Scientist: Which surface of this fly lysozyme, from the melanogaster subgroup, does the nanobody cover?

Target sequence: MAAQTPTITTFQPSATSSPEPSAKCLACMATTATDNIPAICRNRGRAEEPCGIYRISHVYWQDALRIIDPDDLLAQDYGRCVVDDQCAERIVRSYVQRYGGKDCNGDGRIECRDHVGLHMRGPGGCHRQEPLGSLVERRLEGCLKYSGIT

Starting nanobody: AVQLQASGGGFVQPGGSLRLSCAASGFTFSTYGMGWFRQAPGKEREFVSAISDDGSITYYADSVKGRFTISRDNSKNTVYLQMNSLRAEDTATYYCAAQVDDEENPGAVEYYWGQGTQVTVSS

Computed backbone of the complex, before any changes:
């Protein structure tokens, strides 16, 4: 009598979490937002206006903080974090992790274009397919082409 | 009329230093962020450095971090760029600018431009 071996399906943990944006994608998010020319913070970084190379707003930052280590003291300071490129990158990664797990355009994949749309529109705008604006669209398409990503 | 006059350029050997100045008039200097850009022949203008209105926050392109220092003196309406450890790839015309918002393109950063000053780094 032969024993029946159970079939084991290998499950990749990435299906249970938001895809992380690649380093190239993060560069394109900054390029799309500012062309890597930092928006200068006003009022010593206390104004509500977005600033830094990613143009991170205070509301965006607050949303991202919900899953950032509270002992990350630089991240807890909006004005200092958003102008430090590495800290701002942590904020962007956290925001995408929190909100980026939806296949907003229904194509079965979550790609850099989806992360950029989330970054620029917020989670409430994820499914909108309206153009972002001619300058912003040119920055995005140029960066995706140069970087060889989608 | 807004005027931004950059000066202090010149010829320098690799490893040398230069200090650029930008005198501003025609606007309330202390309420504007200021920036430095450069353009080499045949290339697009690129961001170098920026400084907030009160000087408390500074920004640097990766290619110049650790070598260049931006500063401002609001009592003299002047922004400075100290350039150390200069390299051949720093050769360019350097422009100062005052940052403004672009109401037609809300994601864009716009600048009022000054006249440039030439920096040439050659052995």
């Amino acid at each position: 009598m032969a024993a029946q071996t159970p079939t084991i399906t290998t499950f990749q943990p990435s299906a249970t979490s938001s895809p992380e944006p690649s380093a190239k994608c993060l560069a394109c998010m900054a390029t799309t937002a500012t062309d890597n020319i930092p928006a200068i913070c006003r009022n010593r970084g206390r104004a509500e206006e977005p600033c830094g190379i990613y143009r991170i707003s205070h509301v965006y930052w607050q949303d991202a903080l919900r899953i950032i280590d509270p002992d990350d003291l630089l991240a807890q300071d909006y004005g200092r974090c958003v102008v430090d490129d590495q800290c701002a990158e942590r904020i962007v990664r956290s925001y995408v992790q929190r909100y980026g797990g939806k296949d907003c355009n229904g194509d079965g994949r979550i790609e850099c274009r989806d992360h950029v749309g989330l970054h620029m529109r917020g989670p409430g705008g994820c499914h909108r397919q309206e153009p972002l604006g001619s300058l912003v669209e040119r920055r995005l398409e140029g960066c995706l082409k140069y970087s060889g990503i989608t | 009329a807004v005027q931004l006059q950059a000066s202090g350029g010149g010829f320098v050997q690799p490893g040398g230093s230069l200090r650029l100045s930008c005198a501003a008039s025609g606007f309330t200097f202390s309420t504007y962020g200021m920036g430095w850009f450069r353009q080499a022949p045949g290339k697009e203008r690129e961001f170098v450095s920026a400084i907030s209105d009160d000087g408390s926050i500074t920004y640097y392109a990766d290619s110049v971090k650790g070598r260049f220092t931006i500063s401002r003196d609001n009592s003299k309406n002047t922004v400075y760029l100290q350039m150390n450890s200069l390299r051949a790839e720093d050769t360019a015309t350097y422009y100062c600018a005052a940052q403004v918002d672009d109401e037609e393109n809300p994601g864009a950063v716009e600048y009022y431009w000054g006249q440039g000053t030439q920096v040439t780094v050659s052995s």

Colleague: Mainly a hydrophobic stretch, target I37 to C41, with R42 and R44 beside it. Binder F37, F47 and Y59 lie against the stretch, while binder D101 and D54 pair with the arginines. Numbering runs sequentially along each chain. Every structure and binding outcome here is computed rather than measured.

Scientist: Does D53->E in the binder's CDR2 favour binding or disfavour it?

Colleague: Disfavours it, by prediction. D53 has no stable target contact, and the candidate with the longer acid cannot be placed reliably, so the cause is unclear.

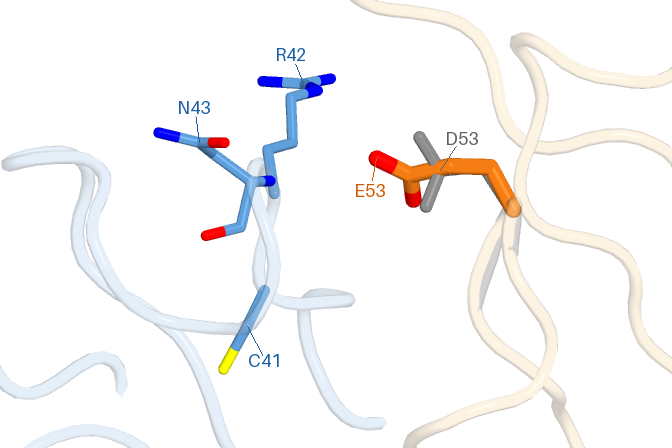
D53->E overlaid on the earlier pose, with the old side chain gray, the new one orange, and target C41, R42 and N43 blue. Only one of the repeated predictions is pictured each time, with dashes for its possible hydrogen bonds; a bond that most other predictions lack is treated as absent in the text.

Scientist: Does S52->N impair binding?

Colleague: Yes, predicted binding is impaired. Both serine and the larger asparagine only graze target I40 and C41 from CDR2, so contacts don't explain it.

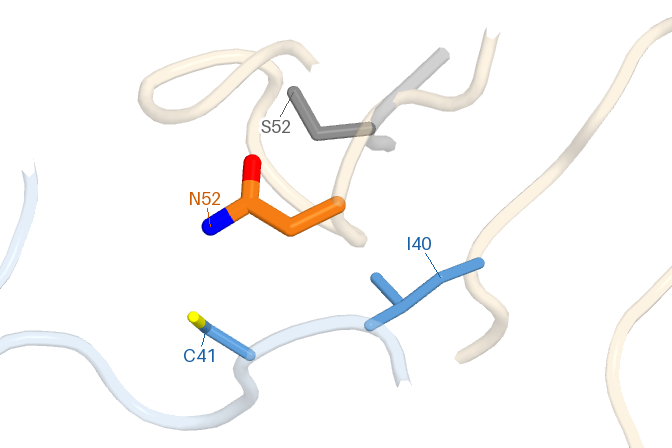
S52->N with target I40 and C41.

Scientist: Does S52->M/V109->M bring stronger binding than the running best?

Colleague: No, predicted binding weakens sharply. Binder V109, in CDR3, rests against target A39, and with both methionines no dependable pose emerges. Added bulk may crowd the interface at either position.

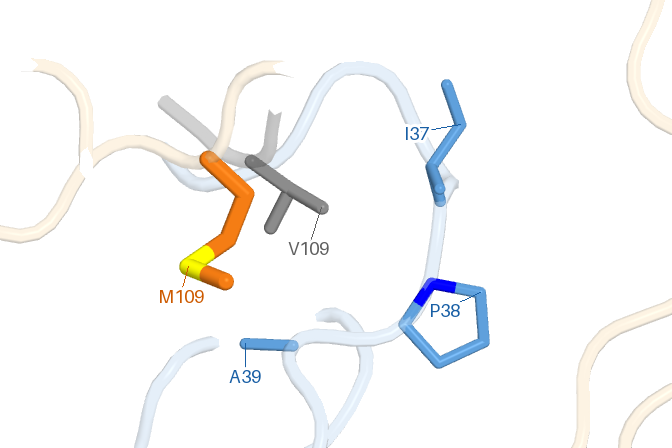
V109->M with target I37, P38 and A39.

Scientist: Would swapping the running best for D54->S/I57->L improve our hit?

Colleague: No, a large predicted setback. Serine cannot keep binder D54's salt bridge to target R44, and leucine reshapes a side chain that sits against target C41 and V83. Either could matter, but the new pose is uncertain.

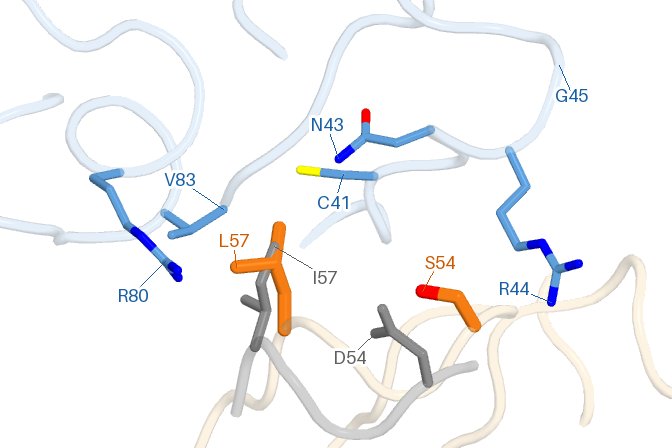
D54->S/I57->L with target C41, R44 and V83.

Scientist: Does the I57->V candidate hold onto the target as well as before?

Colleague: No, it is predicted to hold less well. Valine is a carbon smaller and may fall short of target C41 and V83, though there is no reliable pose to confirm that.

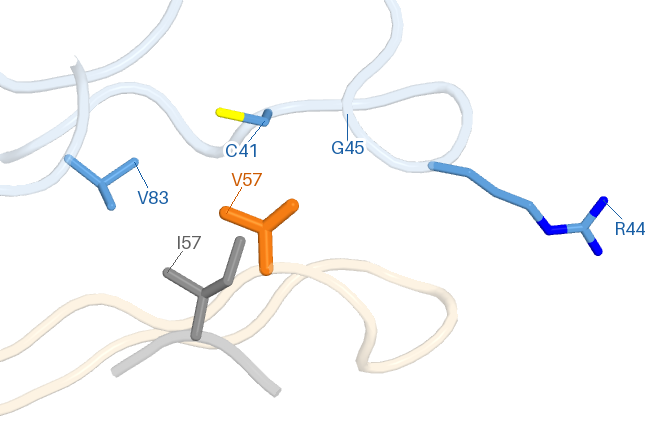
I57->V with target C41, R44 and V83.

Scientist: Does N105->W/A108->W favour binding or disfavour it?

Colleague: Disfavours it, in the model. In CDR3, N105 leans on target L135, and A108 skims target L135 and R139. The tryptophans may be too large here, but the candidate's placement is unresolved.

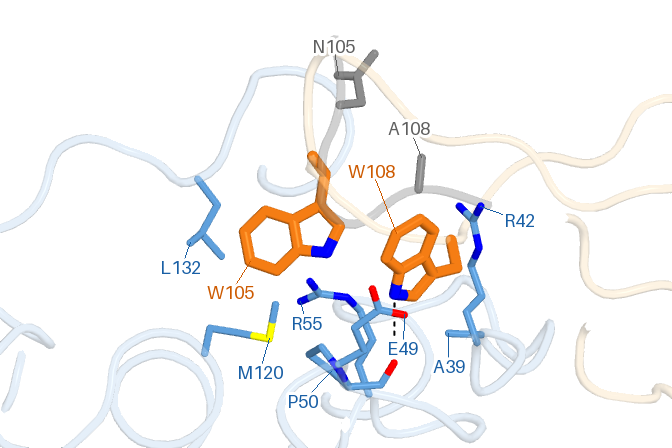
N105->W/A108->W with target R42, R55, M120 and L132.

Scientist: Does G107->R/Y111->W impair binding?

Colleague: No, it improves predicted binding and becomes the running best. Binder G107 hardly meets the target, whereas arginine reaches from CDR3 to hydrogen-bond with the target H119 backbone and lie along M120 and R121. Binder W111 only brushes target I37, where tyrosine packed.

The pose shifts too: binder D101 gains a salt bridge to target R55, while binder Y59 loses target C41 and V83. Arginine's reach is a plausible cause, but the mutations aren't separated.

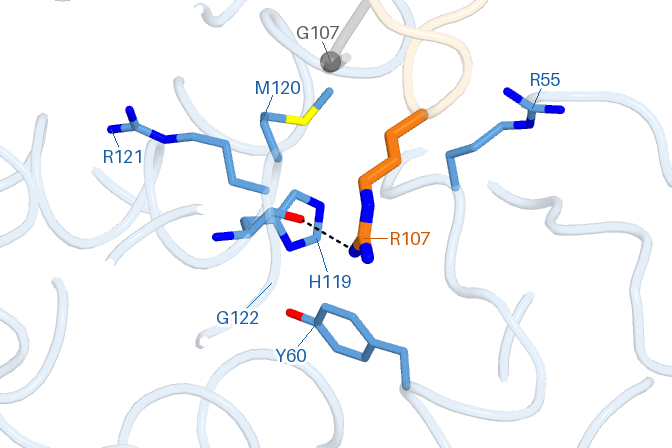
G107->R, with the old binder overlaid on the new pose, beside target H119, M120 and R121.

Scientist: Does I51->L bring about stronger binding?

Colleague: No, predicted binding about matches the running best, which stays. Either side chain at this CDR2 position makes only glancing contact with target I40.

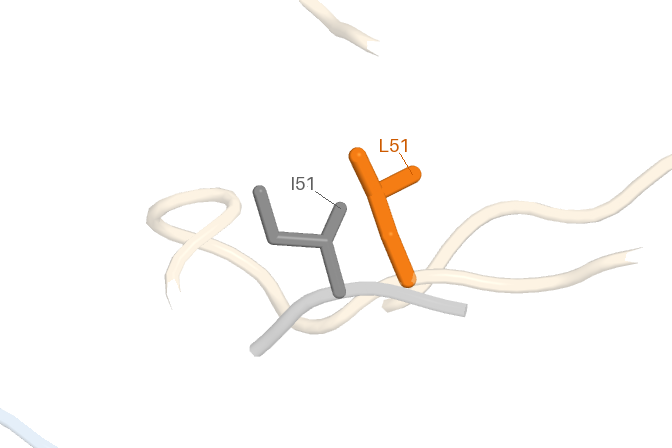
I51->L, with no target residue near enough to draw.

Scientist: Would moving to D54->Y/R107->Y improve our hit?

Colleague: No, a predicted setback. Binder Y54 packs against target R44, which D54 now scarcely reaches. But Y107 gives up arginine's contacts with target H119 to R121, bonding through its backbone to target R55, and binder N105 loses a hydrogen bond to the target M120 backbone. Those losses may outweigh the gain.

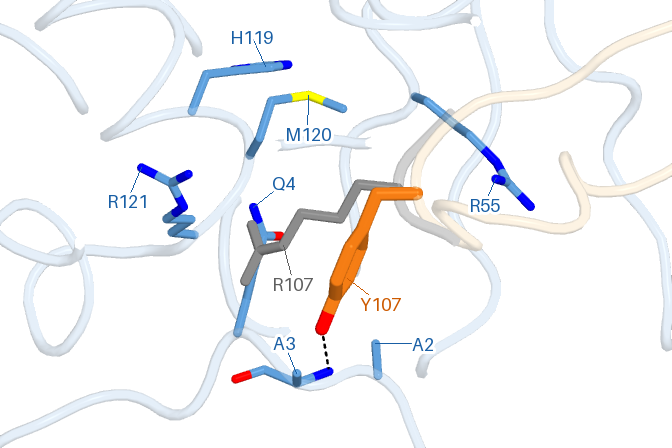
R107->Y with target R55, H119, M120 and R121.

Scientist: Does the D102->L candidate hold on as well as before?

Colleague: No, its predicted hold is weaker. Both CDR3 side chains touch target L135, so extra hydrophobicity seems to buy little. Binder E104 gains contacts with target S134 and L135, but binder N105 loses its bond to target M120, which may cost more.

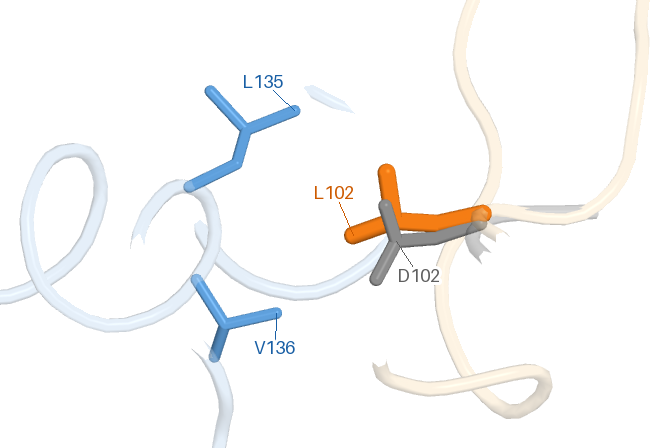
D102->L with target L135 and V136.

Scientist: Does Y59->F favour binding or disfavour it?

Colleague: Favours it, by prediction, and it is carried forward. Tyrosine at this CDR2 position meets only target P38, while phenylalanine nestles among P38, I40, P50 and V83. Removing the hydroxyl probably lets the ring settle into this nonpolar patch without burying a polar group. Binder D53 also gains a salt bridge to target R42, and binder F47 regains target P38.

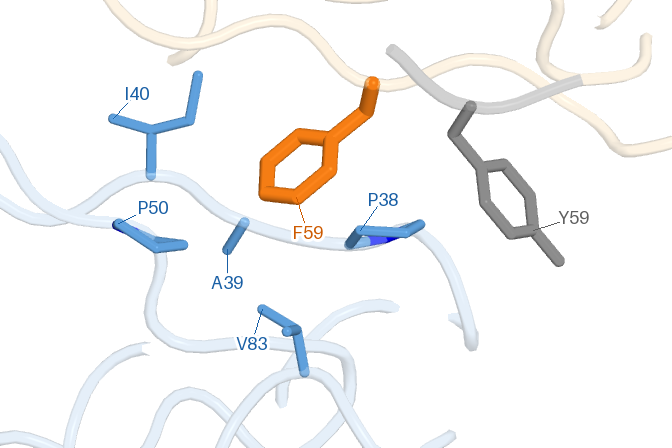
Y59->F with target P38, I40, P50 and V83.

Scientist: Does F59->Y/V109->G impair binding?

Colleague: Yes, predicted binding is badly impaired. The restored tyrosine loses target P50 and V83. Glycine keeps the backbone hydrogen bonds to target A33 and R139, but lacks valine's packing against T34 and R55. Thinner packing at both sites probably contributes.

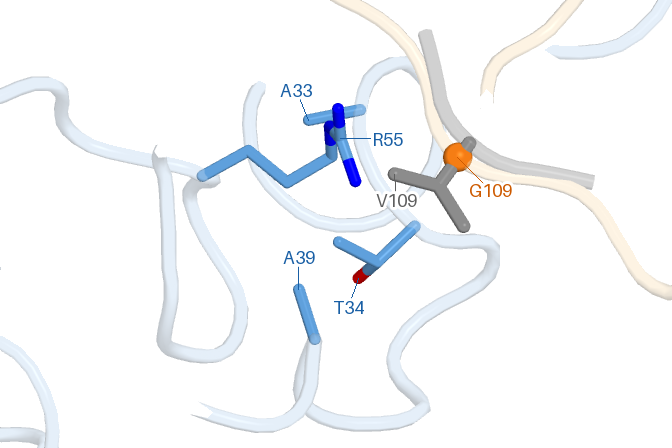
V109->G with target A33, T34, A39 and R55.

Scientist: Does I51->T/R107->D bring stronger binding than the running best?

Colleague: No, computed binding weakens greatly, and the pose moves. Binder position 51 stays marginal to target I40. D107 forms a salt bridge with target R55 but abandons H119 to R121, apparently a poor trade, though threonine may share the blame.

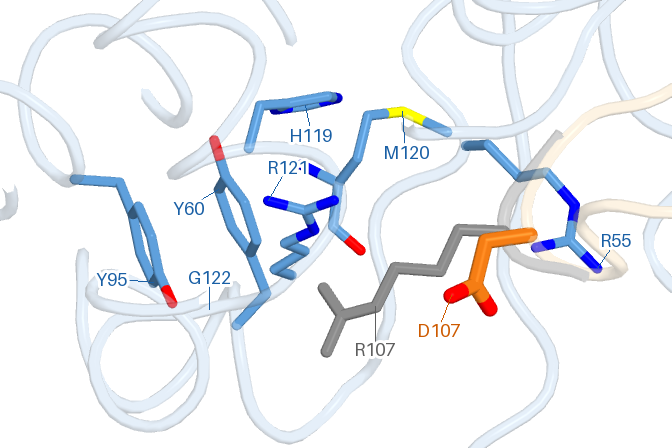
R107->D with target R55, H119, M120 and R121.

Scientist: Would switching to I51->G/S52->R improve our hit?

Colleague: No, a setback in the model. Binder R52 keeps serine's contact with target I40 and trades E48 for C41, bonding to its backbone, but binder D53 loses its salt bridge to target R42. Position 51 still hardly touches the target, though glycine there might loosen CDR2.

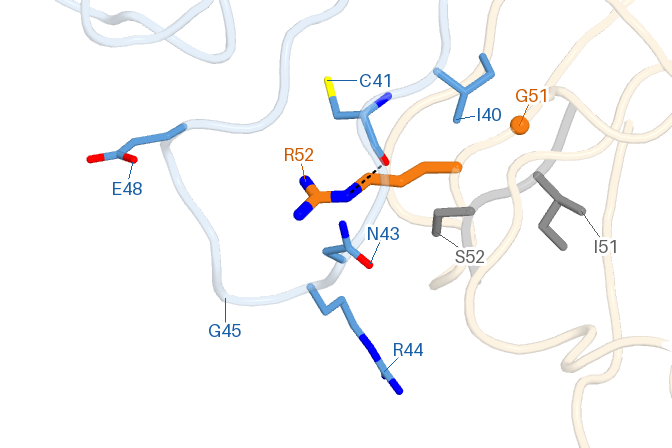
I51->G/S52->R with target I40, C41 and E48.

Scientist: Does the E104->R/R107->Y candidate hold on as well as before?

Colleague: No, it is predicted to hold far less well. Binder E104 lies against target G133 and hydrogen-bonds with S134, whereas R104 finds no lasting partner. Y107 still packs against target M120 and R121 and adds L132 and E130, but loses the H119 bond, and the pose shifts. The lost hydrogen bonds may explain the drop.

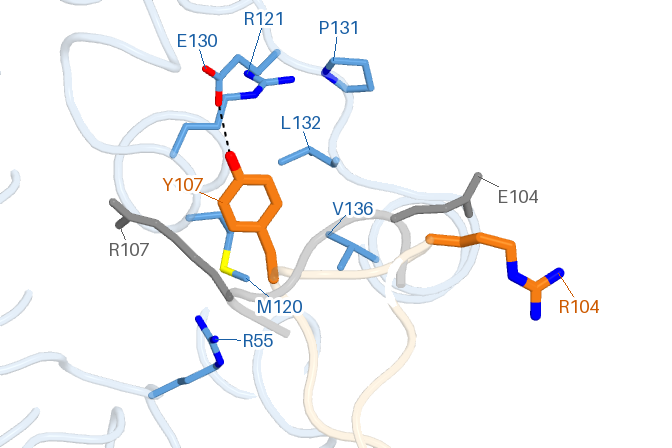
E104->R/R107->Y with target M120, R121, E130 and L132.

Scientist: Does F59->T favour binding or disfavour it?

Colleague: Disfavours it, the model predicts. Small, polar threonine keeps none of the ring's contacts with target P38, I40, P50 and V83, suggesting that this patch needs a large nonpolar partner.

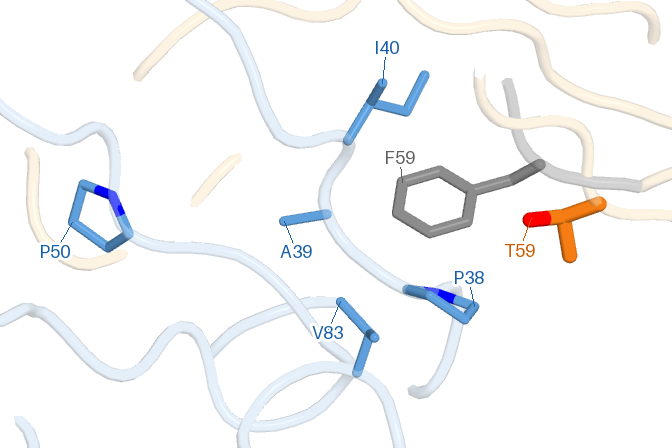
F59->T with target P38, I40, P50 and V83.

Scientist: Does D53->E/D101->E impair binding?

Colleague: No, it improves predicted binding, and both mutations are kept. Binder E53 retains the salt bridge to target R42 and the backbone bond to E48, whose like charge stays close. Binder E101 retains the bridge to target R55, and binder V109 gains target A39.

Longer acids may reach the arginines more comfortably, though the contacts change too little to say. D53->E alone lowers the starting design's predicted binding, so its effect may depend on the pose, or D101->E may supply the gain.

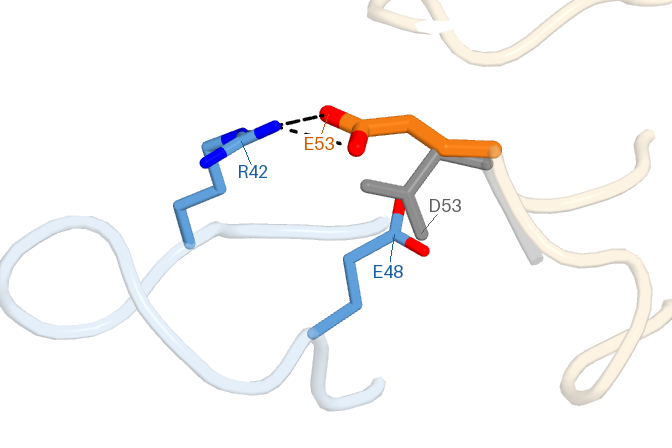
D53->E with target R42 and E48.

Scientist: Which design comes out best overall?

Colleague: The one carrying D53->E/Y59->F/D101->E/G107->R/Y111->W. It has a confidently modelled interface and far better predicted binding than the start.

Final nanobody: AVQLQASGGGFVQPGGSLRLSCAASGFTFSTYGMGWFRQAPGKEREFVSAISEDGSITFYADSVKGRFTISRDNSKNTVYLQMNSLRAEDTATYYCAAQVEDEENPRAVEWYWGQGTQVTVSS

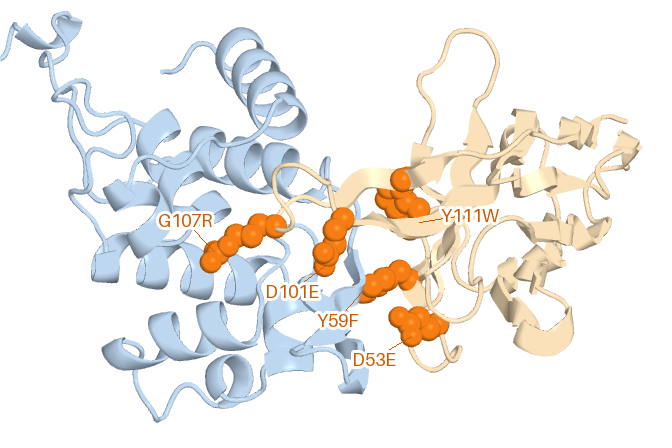
The final complex, with the target pale blue, the binder pale orange and the mutated side chains as orange spheres.

Scientist: What does this target want from a binder?

Colleague: The predictions favour a nonpolar centre with polar anchors around it. The clearest case is phenylalanine at binder 59, preferred over tyrosine or threonine against target P38, I40, P50 and V83. Binder F37, F47, I57 and V109 extend the packing, while glutamates at binder 53 and 101 pair with target R42 and R55. In CDR3, the favoured design has R107 reaching target H119 to R121, with E104 and N105 hydrogen-bonding to target S134 and M120, although much of that evidence comes from paired mutations.

The predictions argue against shrinking binder 57 or 59, enlarging S52, or putting leucine at 102. Candidates that replace R107 also fare worse, even when they gain a salt bridge or new packing, so weigh each new contact against those it displaces.